Mutations at a nanobody interface with BlaI, round by round

The target is the transcriptional regulator BlaI from Actinomycetes, and the binder is a nanobody.

Target sequence: MKRLGDLEAEVMNVLWQCDRPQSVHDLRERMADRNPAYTTILTVVTHLHEKGWVERTKQSRAYLYSPVQSRAEATSQALREILDTSTDSAAVLMHFAKTVTDDELDALRGNLPDANR

Starting nanobody: DVQLVESGGGLVQPGGSLRLSCAYSGSLSGFYEIDWYRQAPGKERELVAGILILADSSADSTNYADSVKGRFTISRDSAKNTVYLQMNSLKPEDTAVYYCNANDMLEPDGDDYWGQGTQVTVSS

Predicted structure:
Amino acid sequence: MKRLGDLEAEVMNVLWQCDRPQSVHDLRERMADRNPAYTTILTVVTHLHEKGWVERTKQSRAYLYSPVQSRAEATSQALREILDTSTDSAAVLMHFAKTVTDDELDALRGNLPDANR
Amino acid sequence: DVQLVESGGGLVQPGGSLRLSCAYSGSLSGFYEIDWYRQAPGKERELVAGILILADSSADSTNYADSVKGRFTISRDSAKNTVYLQMNSLKPEDTAVYYCNANDMLEPDGDDYWGQGTQVTVSS
């Protein structure tokens, strides 16, 4: 996936908060405090689609957009890419491991059946 | 109002190629989509390919039905107000009347505009 600009990231954050696909009209309503123009949001979601961040389905005359990946999945992929481009990924992982919270450690353990660590 | 004229249909053997043209005229906003639909006898009209044109973007955004991906290519010539559908590796199941459609992305409740259609027949 390609990197996002600021408004693109805001639209993705809004989409990740939704439980169903959204139209440009729906997105504008959810972003009303910024008052974005319809054409601006249409262009942003079209770019997000071309970058592989959203999928879309045409219903009647409007597209409905949804994320290709969950927020957790997209964040995990970004972290993997950072590690893959690091010249010393082991050192990065050692430093990151010092910051892992108890809740994060519990979540990791919950994905290993019969394991206590 | 918008007028659409399709051309380029005909009879072709399986594996052959055709290029359809859709010449459009009239007033469209800077944010519109030109679509190709097709309808085989006894079937519902289905979307084949579309090209979304945005005035504030340098690149057009295309989409294709799964059945035609890799074989069909939609493109446009903005100087001539014409959209093309290049159809390669044609199969008998591509036989249909092909229609051009225009819709204004800024007027979701507005009218769609349709051409008269052009027949494509793929037969040995």
């Amino acid at each position: 996936m390609k990197r996002l600009g600021d408004l693109e990231a805001e639209v993705m954050n809004v989409l990740w908060q939704c439980d169903r696909p959204q139209s440009v009209h729906d997105l504008r309503e959810r972003m009303a405090d910024r008052n974005p123009a319809y054409t601006t949001i249409l262009t942003v979601v079209t770019h997000l689609h071309e970058k592989g961040w959203v999928e879309r389905t045409k219903q009647s005359r409007a597209y409905l957009y949804s994320p290709v990946q969950s927020r957790a999945e997209a964040t995990s992929q970004a972290l993997r890419e950072i590690l893959d481009t690091s010249t010393d990924s082991a050192a990065v992982l050692m430093h990151f491991a010092k910051t892992v919270t108890d809740d994060e450690l519990d979540a990791l353990r919950g994905n290993l059946p019969d394991a206590n660590r | 109002d918008v007028q659409l004229v399709e051309s380029g249909g005909g009879l072709v053997q399986p594996g052959g190629s055709l290029r359809l043209s859709c010449a459009y005229s009239g007033s469209l906003s800077g944010f519109y989509e030109i679509d190709w639909y097709r309808q085989a006898p006894g079937k519902e009209r289905e979307l084949v390919a579309g090209i979304l044109i945005l005035a504030d973007s340098s690149a057009d955004s295309t989409n294709y039905a799964d059945s035609v991906k890799g074989r069909f290519t939609i493109s446009r010539d903005s100087a001539k107000n014409t959209v093309y559908l290049q159809m390669n590796s044609l199969k008998p199941e591509d036989t249909a009347v092909y229609y051009c459609n225009a819709n204004d992305m800024l007027e979701p409740d507005g009218d769609d505009y349709w051409g008269q259609g052009t027949q494509v027949t793929v037969s040995s």

Everything that follows is computed, structures and outcomes alike: a model's scoring of the predicted interface, not a laboratory assay, decides whether a mutation counts as better or worse. Residues are numbered sequentially along each chain.

1. We begin with the starting nanobody as the current lead, and one mutation in CDR3: Leu106 to Met. Leu106 packs against Tyr38 and Thr39, on a helical part of the target. The mutant is a poorer predicted binder, so the lead stays as it is. Met106 keeps Thr39 but loses Tyr38, and two CDR2 contacts go as well: Leu54 with the target's Leu42, and Asp56 with its Thr43. Both side chains are nonpolar, so the likelier issue is shape: Met is longer and more flexible.

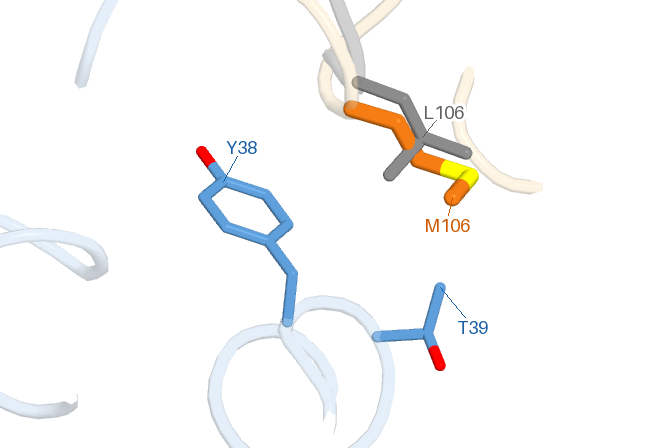
Leu106 to Met near the target's Tyr38 and Thr39, with the old side chain in gray, the new one in orange and the target's residues in blue. Here and below, any dashes link polar atoms that lie close in one sampled model; a bond that most other predictions lack is treated as absent in the text.

2. Round 2 combines three mutations: Phe31 to Leu and Glu33 to Trp in CDR1, and Asn103 to Tyr in CDR3. In the lead, Phe31 packs on the target's Thr39 and Leu42. Glu33 forms a salt bridge with Lys58 and a hydrogen bond with Tyr63, both on target strands, and Asn103 also hydrogen-bonds to Lys58. Together the changes are predicted to destabilize the complex strongly, and none is kept. The model can't place any of the three new side chains with confidence. One plausible cost is the lost negative charge opposite Lys58, though the round can't separate the three.

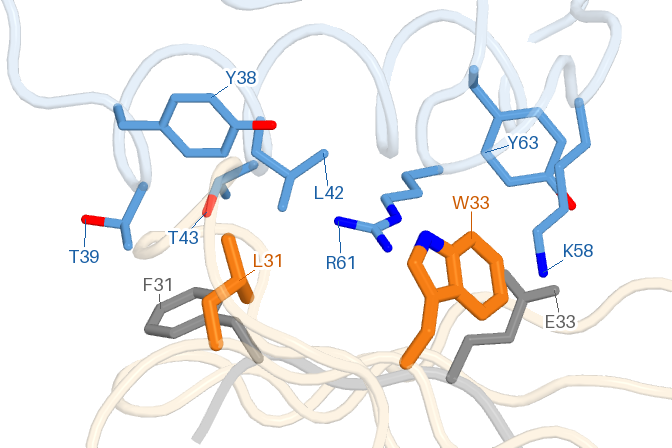
Glu33 to Trp and Phe31 to Leu, shown with target residues including Leu42, Lys58 and Tyr63.

3. Now Pro108 to Lys, in CDR3. The backbone of Pro108 hydrogen-bonds to Arg61, which sits in a target loop. This mutation is predicted to be damaging, and the current lead is unchanged. Lys108 makes only slight contact with the target's His25 and Arg61, while the binder's Leu52 and Asp56 lose their contacts with Thr46 and Thr43. A likely reason is charge: Lys brings a second positive group close to Arg61.

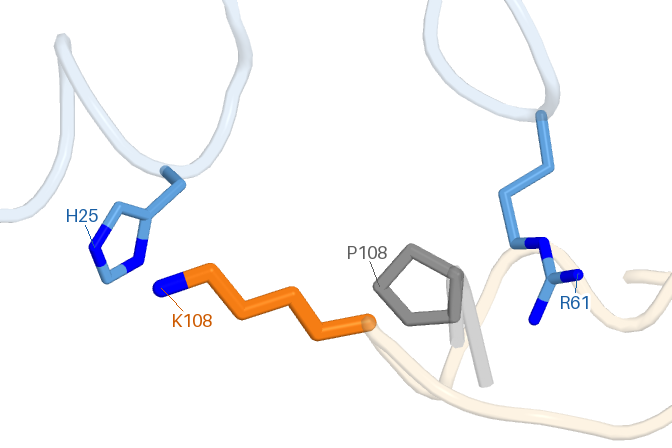
Pro108 to Lys beside the target's His25 and Arg61.

4. Round 4 takes one mutation from round 2 by itself: Phe31 to Leu. As before, the old ring lies against the target's Thr39 and Leu42. The result is a poorer predicted binder, and Phe31 stays in the lead. This time the change stands alone, so the loss belongs to it. Leu31 has no reliably predicted position, so its contacts are uncertain. Leu is still greasy but has no aromatic ring, which suggests that the ring matters here.

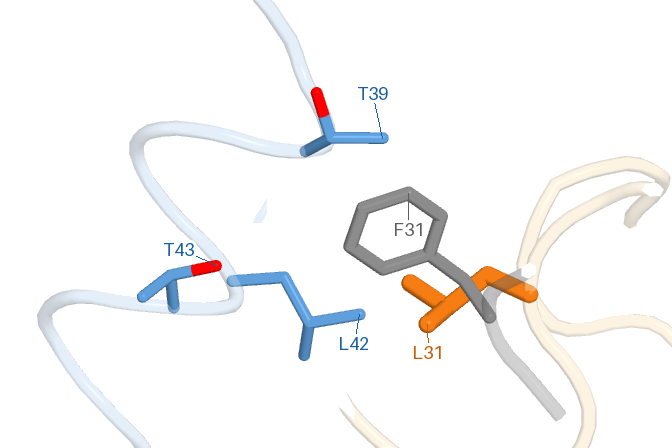
Phe31 to Leu near the target's Thr39, Leu42 and Thr43.

5. Three mutations come together here: Glu33 to Tyr, Leu106 to Tyr and Pro108 to Val. The old residues are familiar: Glu33 pairs with the target's Lys58 and Tyr63, Leu106 packs on Tyr38 and Thr39, and Pro108 offers its backbone to Arg61. The combination is a much poorer predicted binder, and we discard it. None of the new side chains is placed with confidence, and the blame can't be divided among them. Tyr33 does lack the negative charge that Glu33 holds out to Lys58, which probably contributes.

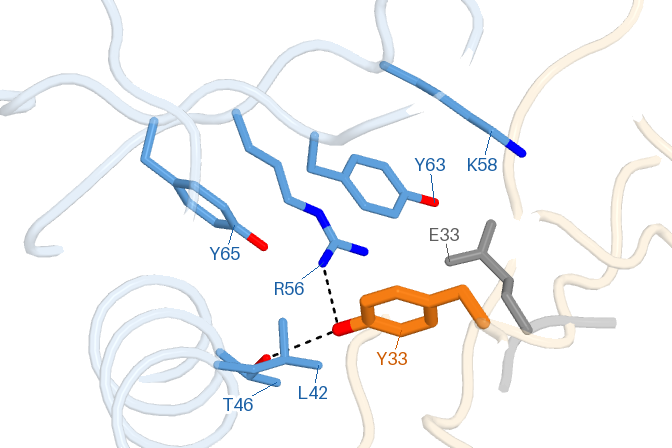
Glu33 to Tyr, with target residues including Lys58 and Tyr63.

6. Next is a small change in CDR2: Leu54 to Ile. Leu54 packs into a group of helical target residues, Leu42, Thr43 and Thr46. Even this swap is predicted to destabilize the complex, so Leu54 remains. The model gives Ile54 no dependable position. Since Ile is as greasy as Leu and much the same size, the difference probably lies in shape: Ile branches closer to the backbone.

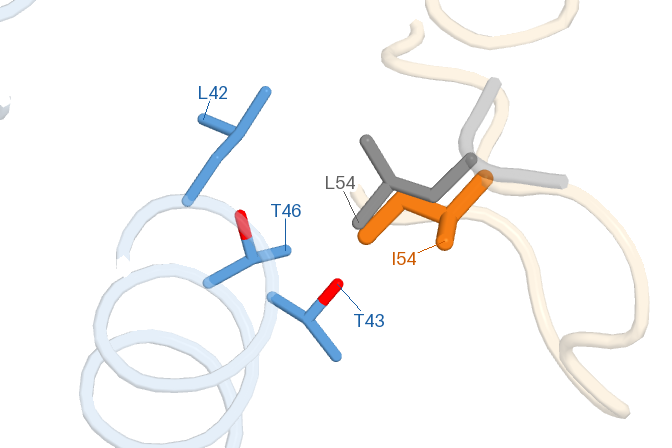
Leu54 to Ile against the target's Leu42, Thr43 and Thr46.

7. Round 7 reverses a charge in CDR3: Asp104 to Arg. Asp104 reaches the target through its backbone, which hydrogen-bonds to Arg61. The mutation is predicted to be damaging, and the lead holds. Arg104 has no lasting contact with the target, and CDR2 suffers too: Asp56 lets go of Thr43, and Ser57 loses its hydrogen bond to His47. Repulsion between two positively charged arginines is a reasonable explanation.

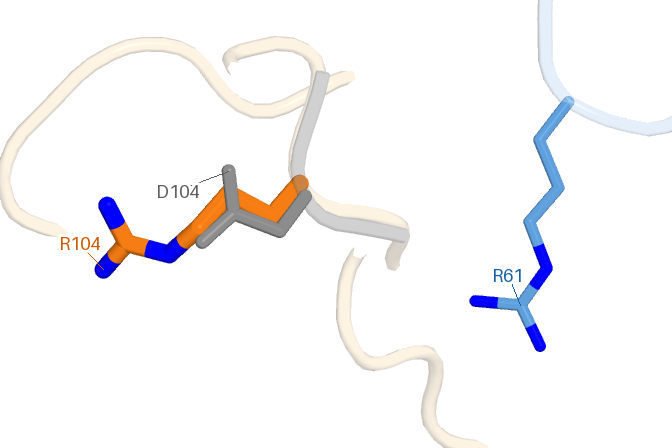
Asp104 to Arg near the target's Arg61.

8. Here we have Leu52 to Gln, Leu54 to Gln and Pro108 to Lys. Leu52 packs on the target's Thr46, Leu54 on Leu42, Thr43 and Thr46, and the Pro108 backbone bonds to Arg61. The triple mutant is a far poorer predicted binder and goes no further. All three replacements lack a confident placement. Pro108 to Lys is already unfavorable alone, in round 3; the two glutamines may add to the damage by putting polar groups where greasy ones had packed.

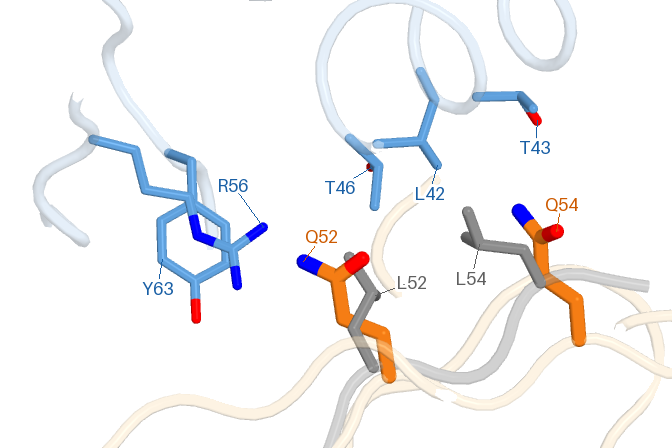
Leu54 to Gln and Leu52 to Gln, laid onto the earlier design's pose, with target residues including Leu42, Thr43 and Thr46.

9. Two mutations this time: Phe31 to His in CDR1 and Asp112 to Glu in CDR3. Phe31 packs on the target's Thr39 and Leu42, and Asp112 forms a salt bridge with Arg61. The pair is predicted to be tolerated, with no real change, so the lead is kept. His31 still packs on Thr39 and Leu42. Glu112 keeps the salt bridge and also lies against Arg61, while Asn103 gains a hydrogen bond to the Arg61 backbone. The likely reason for the even result is that each swap preserves the key property, an aromatic ring in one case and a negative charge in the other.

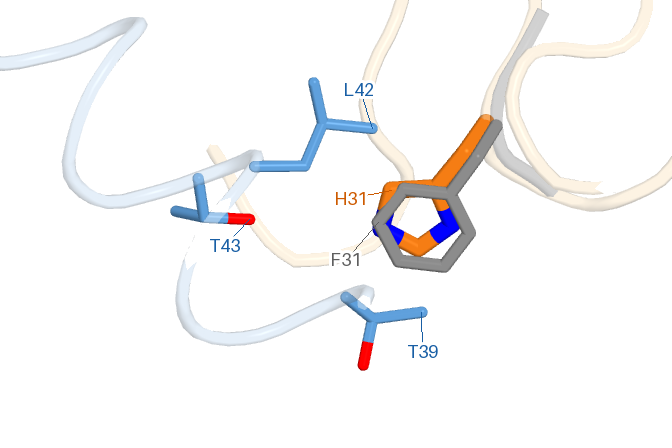
Phe31 to His near the target's Thr39, Leu42 and Thr43.

10. Round 10 pairs Gly30 to Asp, in CDR1, with Leu106 to Ala, in CDR3. Gly30 has no steady contact with the target, whereas Leu106 packs on Tyr38 and Thr39. Together they make a better predicted binder, and both are carried forward in a new current lead. The contacts explain little of this. Asp30 still touches nothing steadily, and Ala106 only grazes the target. Elsewhere, Pro108 now packs on Tyr38 and Met105 on Lys58, but Leu52 and Leu54 each give up a contact. Perhaps the smaller Ala lets the loop settle differently; the two mutations aren't separated.

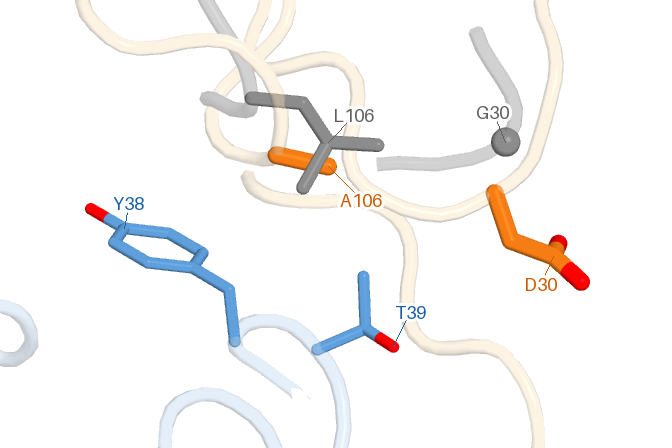
Leu106 to Ala and Gly30 to Asp, with the target's Tyr38 and Thr39.

11. On that new lead, we look at Asp112 to Glu alone. Asp112 holds a salt bridge with the target's Arg61. The mutation is predicted to be advantageous, and Glu112 joins the lead. It keeps the salt bridge and adds packing along Arg61. Leu54 also regains Leu42 and Thr43, and Asn103 bonds to Arg61, although Met105 loses Lys58 and the Pro108 backbone loses Arg61. Glu has the same charge on a longer side chain, which probably helps it lie along Arg61. In round 9 the same swap, alongside Phe31 to His, brought no gain, so the background may matter.

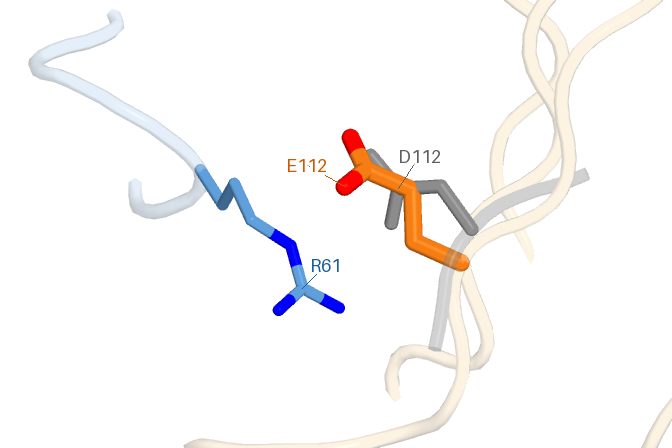
Asp112 to Glu beside the target's Arg61.

12. Three mutations now: Phe31 to His, Asn103 to Gln and Ala106 to Ser. In the current lead, Phe31 packs on the target's Thr39 and Leu42, Asn103 hydrogen-bonds to Arg61, and Ala106 lightly touches Tyr38 and Thr39. The trio is predicted to stabilize the complex, and all three enter the lead. His31 keeps Thr39 but not Leu42, and Ser106 touches as lightly as Ala did. Gln103 does more: it hydrogen-bonds to Lys58 and to the Arg61 backbone, and packs on Arg61. In CDR2, Asp56 regains Thr43 and Ser57 regains His47. The longer Gln may simply reach more of the target, but no single mutation can claim the gain.

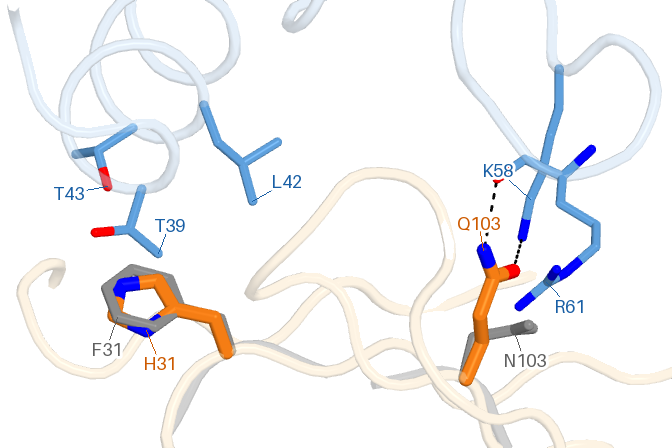
Phe31 to His and Asn103 to Gln, with target residues including Thr39, Lys58 and Arg61.

13. Back to position 112, with Glu112 to Gly. Glu112 forms the salt bridge with the target's Arg61. This single change is predicted to be highly damaging, and Glu112 stays. Gly112 has no steady contact, Gln103 loses both of its hydrogen bonds, and Pro108 leaves His25. New contacts do appear, with Leu52 and Met105 on Leu42 and Asp109 bonding to His25, yet they don't compensate. The simplest reading is that Gly has no side chain, and so no charge to offer Arg61.

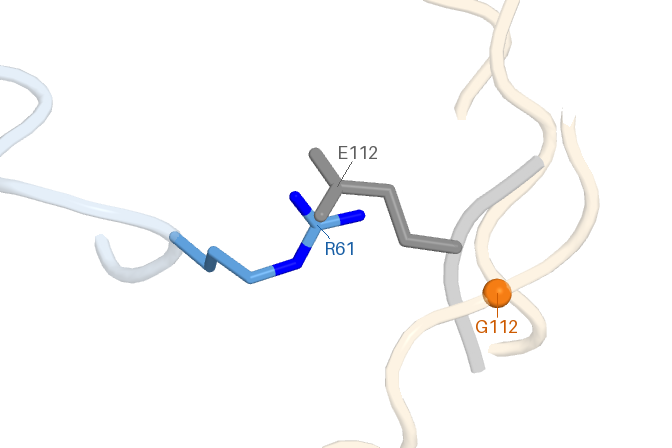
Glu112 to Gly near the target's Arg61.

14. This round has Glu33 to Ser, Pro108 to Val and Gly110 to Thr. Glu33 pairs with the target's Lys58 and contacts Tyr63, Pro108 now packs on His25 and Tyr38, and the Gly110 backbone hydrogen-bonds to Arg61. The result is a much poorer predicted binder, and the lead is unchanged. Ser33 keeps only a hydrogen bond to Lys58, Val108 keeps His25 but not Tyr38, and Thr110 scarcely meets Arg61. Ser is polar but uncharged, so the missing salt bridge is a likely part of the loss; the shares of the other two remain unknown.

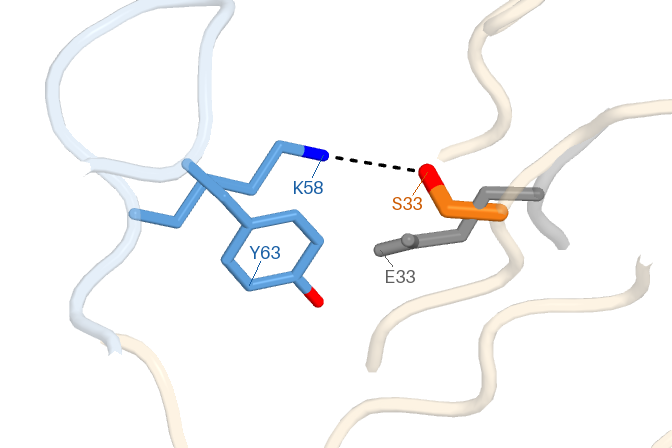
Glu33 to Ser beside the target's Lys58 and Tyr63.

15. Two acids are shortened together: Glu33 to Asp and Glu112 to Asp. Glu33 bridges to the target's Lys58 and contacts Tyr63, and Glu112 bridges to Arg61. The double mutant is predicted to destabilize the complex, and the lead keeps both glutamates. Oddly, Asp33 and Asp112 retain every one of those contacts. Ser57 does lose its hydrogen bond to His47, but other bonds appear nearby, so the contacts don't really explain the result. The shorter reach of Asp may weaken the pairing in ways a contact list misses.

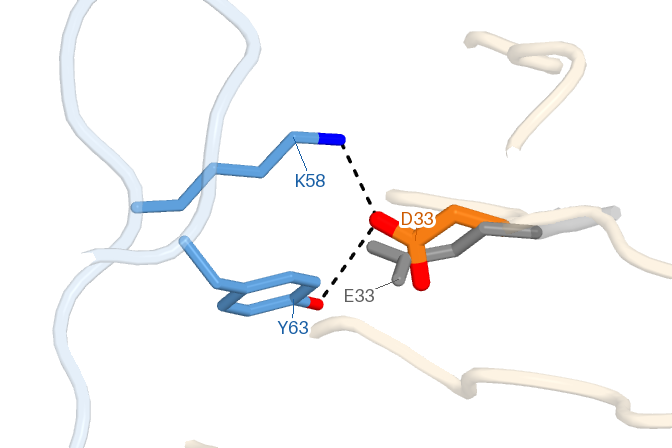
Glu33 to Asp beside the target's Lys58 and Tyr63.

16. Finally, Leu54 to Arg in CDR2 comes with Glu107 to Lys in CDR3. Leu54 packs on the target's Leu42, Thr43 and Thr46, while Glu107 barely meets Tyr38. The pair is a poorer predicted binder and is not adopted. Arg54 gains a salt bridge with Glu50 and still packs on Thr46, but Leu42 and Thr43 are lost, as are Leu52's contact with Thr46 and Ser57's bond to His47. Lys107 touches Tyr38 as faintly as Glu did. It seems that a new charge pair doesn't make up for the lost greasy packing, though the two mutations are not tested apart.

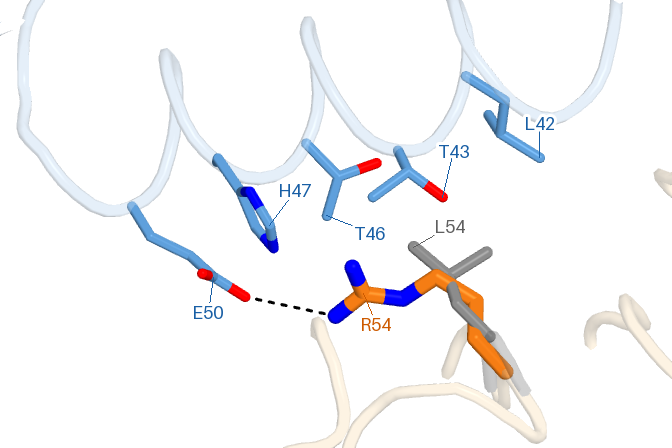
Leu54 to Arg, with target residues including Leu42, Thr43 and Glu50.

The best design overall is therefore the lead from round 12. It differs from the start by Gly30 to Asp, Phe31 to His, Asn103 to Gln, Leu106 to Ser and Asp112 to Glu, and it is a far better predicted binder than the starting nanobody, with moderate confidence in its modelled interface.

Final nanobody: DVQLVESGGGLVQPGGSLRLSCAYSGSLSDHYEIDWYRQAPGKERELVAGILILADSSADSTNYADSVKGRFTISRDSAKNTVYLQMNSLKPEDTAVYYCNAQDMSEPDGDEYWGQGTQVTVSS

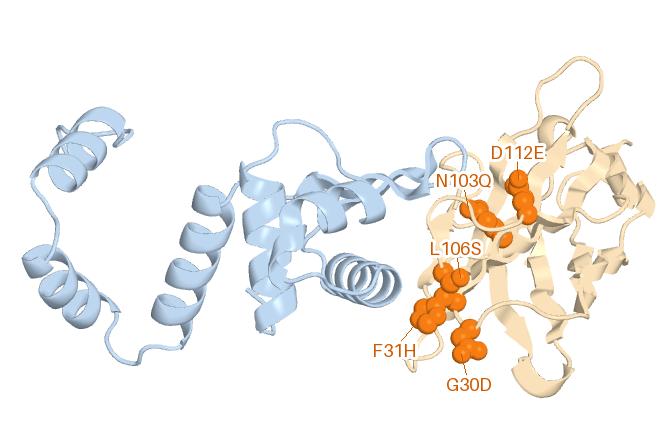
The whole final complex, with the target in pale blue, the binder in pale orange and the side chains that differ from the start as orange spheres.

So what does this target want from a binder? The predictions favor negative charge facing its two basic residues, Lys58 and Arg61. At position 112, Glu looks best: it improves on Asp in one background, and Gly is very costly. At position 33, Glu is the safe choice, since every replacement sits in a losing combination, though none is tested alone. Asp35 also pairs with Lys58 and is never varied.

Against the helical surface around Leu42, Thr43 and Thr46, position 54 favors Leu; Ile alone is worse, and Gln and Arg appear only in losing combinations. Position 31 favors an aromatic ring, Phe or His, over Leu.

In CDR3, Gln at 103 and a small residue at 106, Ala or Ser, belong to improved designs, but always alongside other changes. Pro108 is best kept: Lys is worse alone, and Val appears only in losing combinations. The predictions also advise against added positive charge near Arg61, as with Lys at 108 or Arg at 104, and against giving up the greasy contact at 54 for a polar or charged one.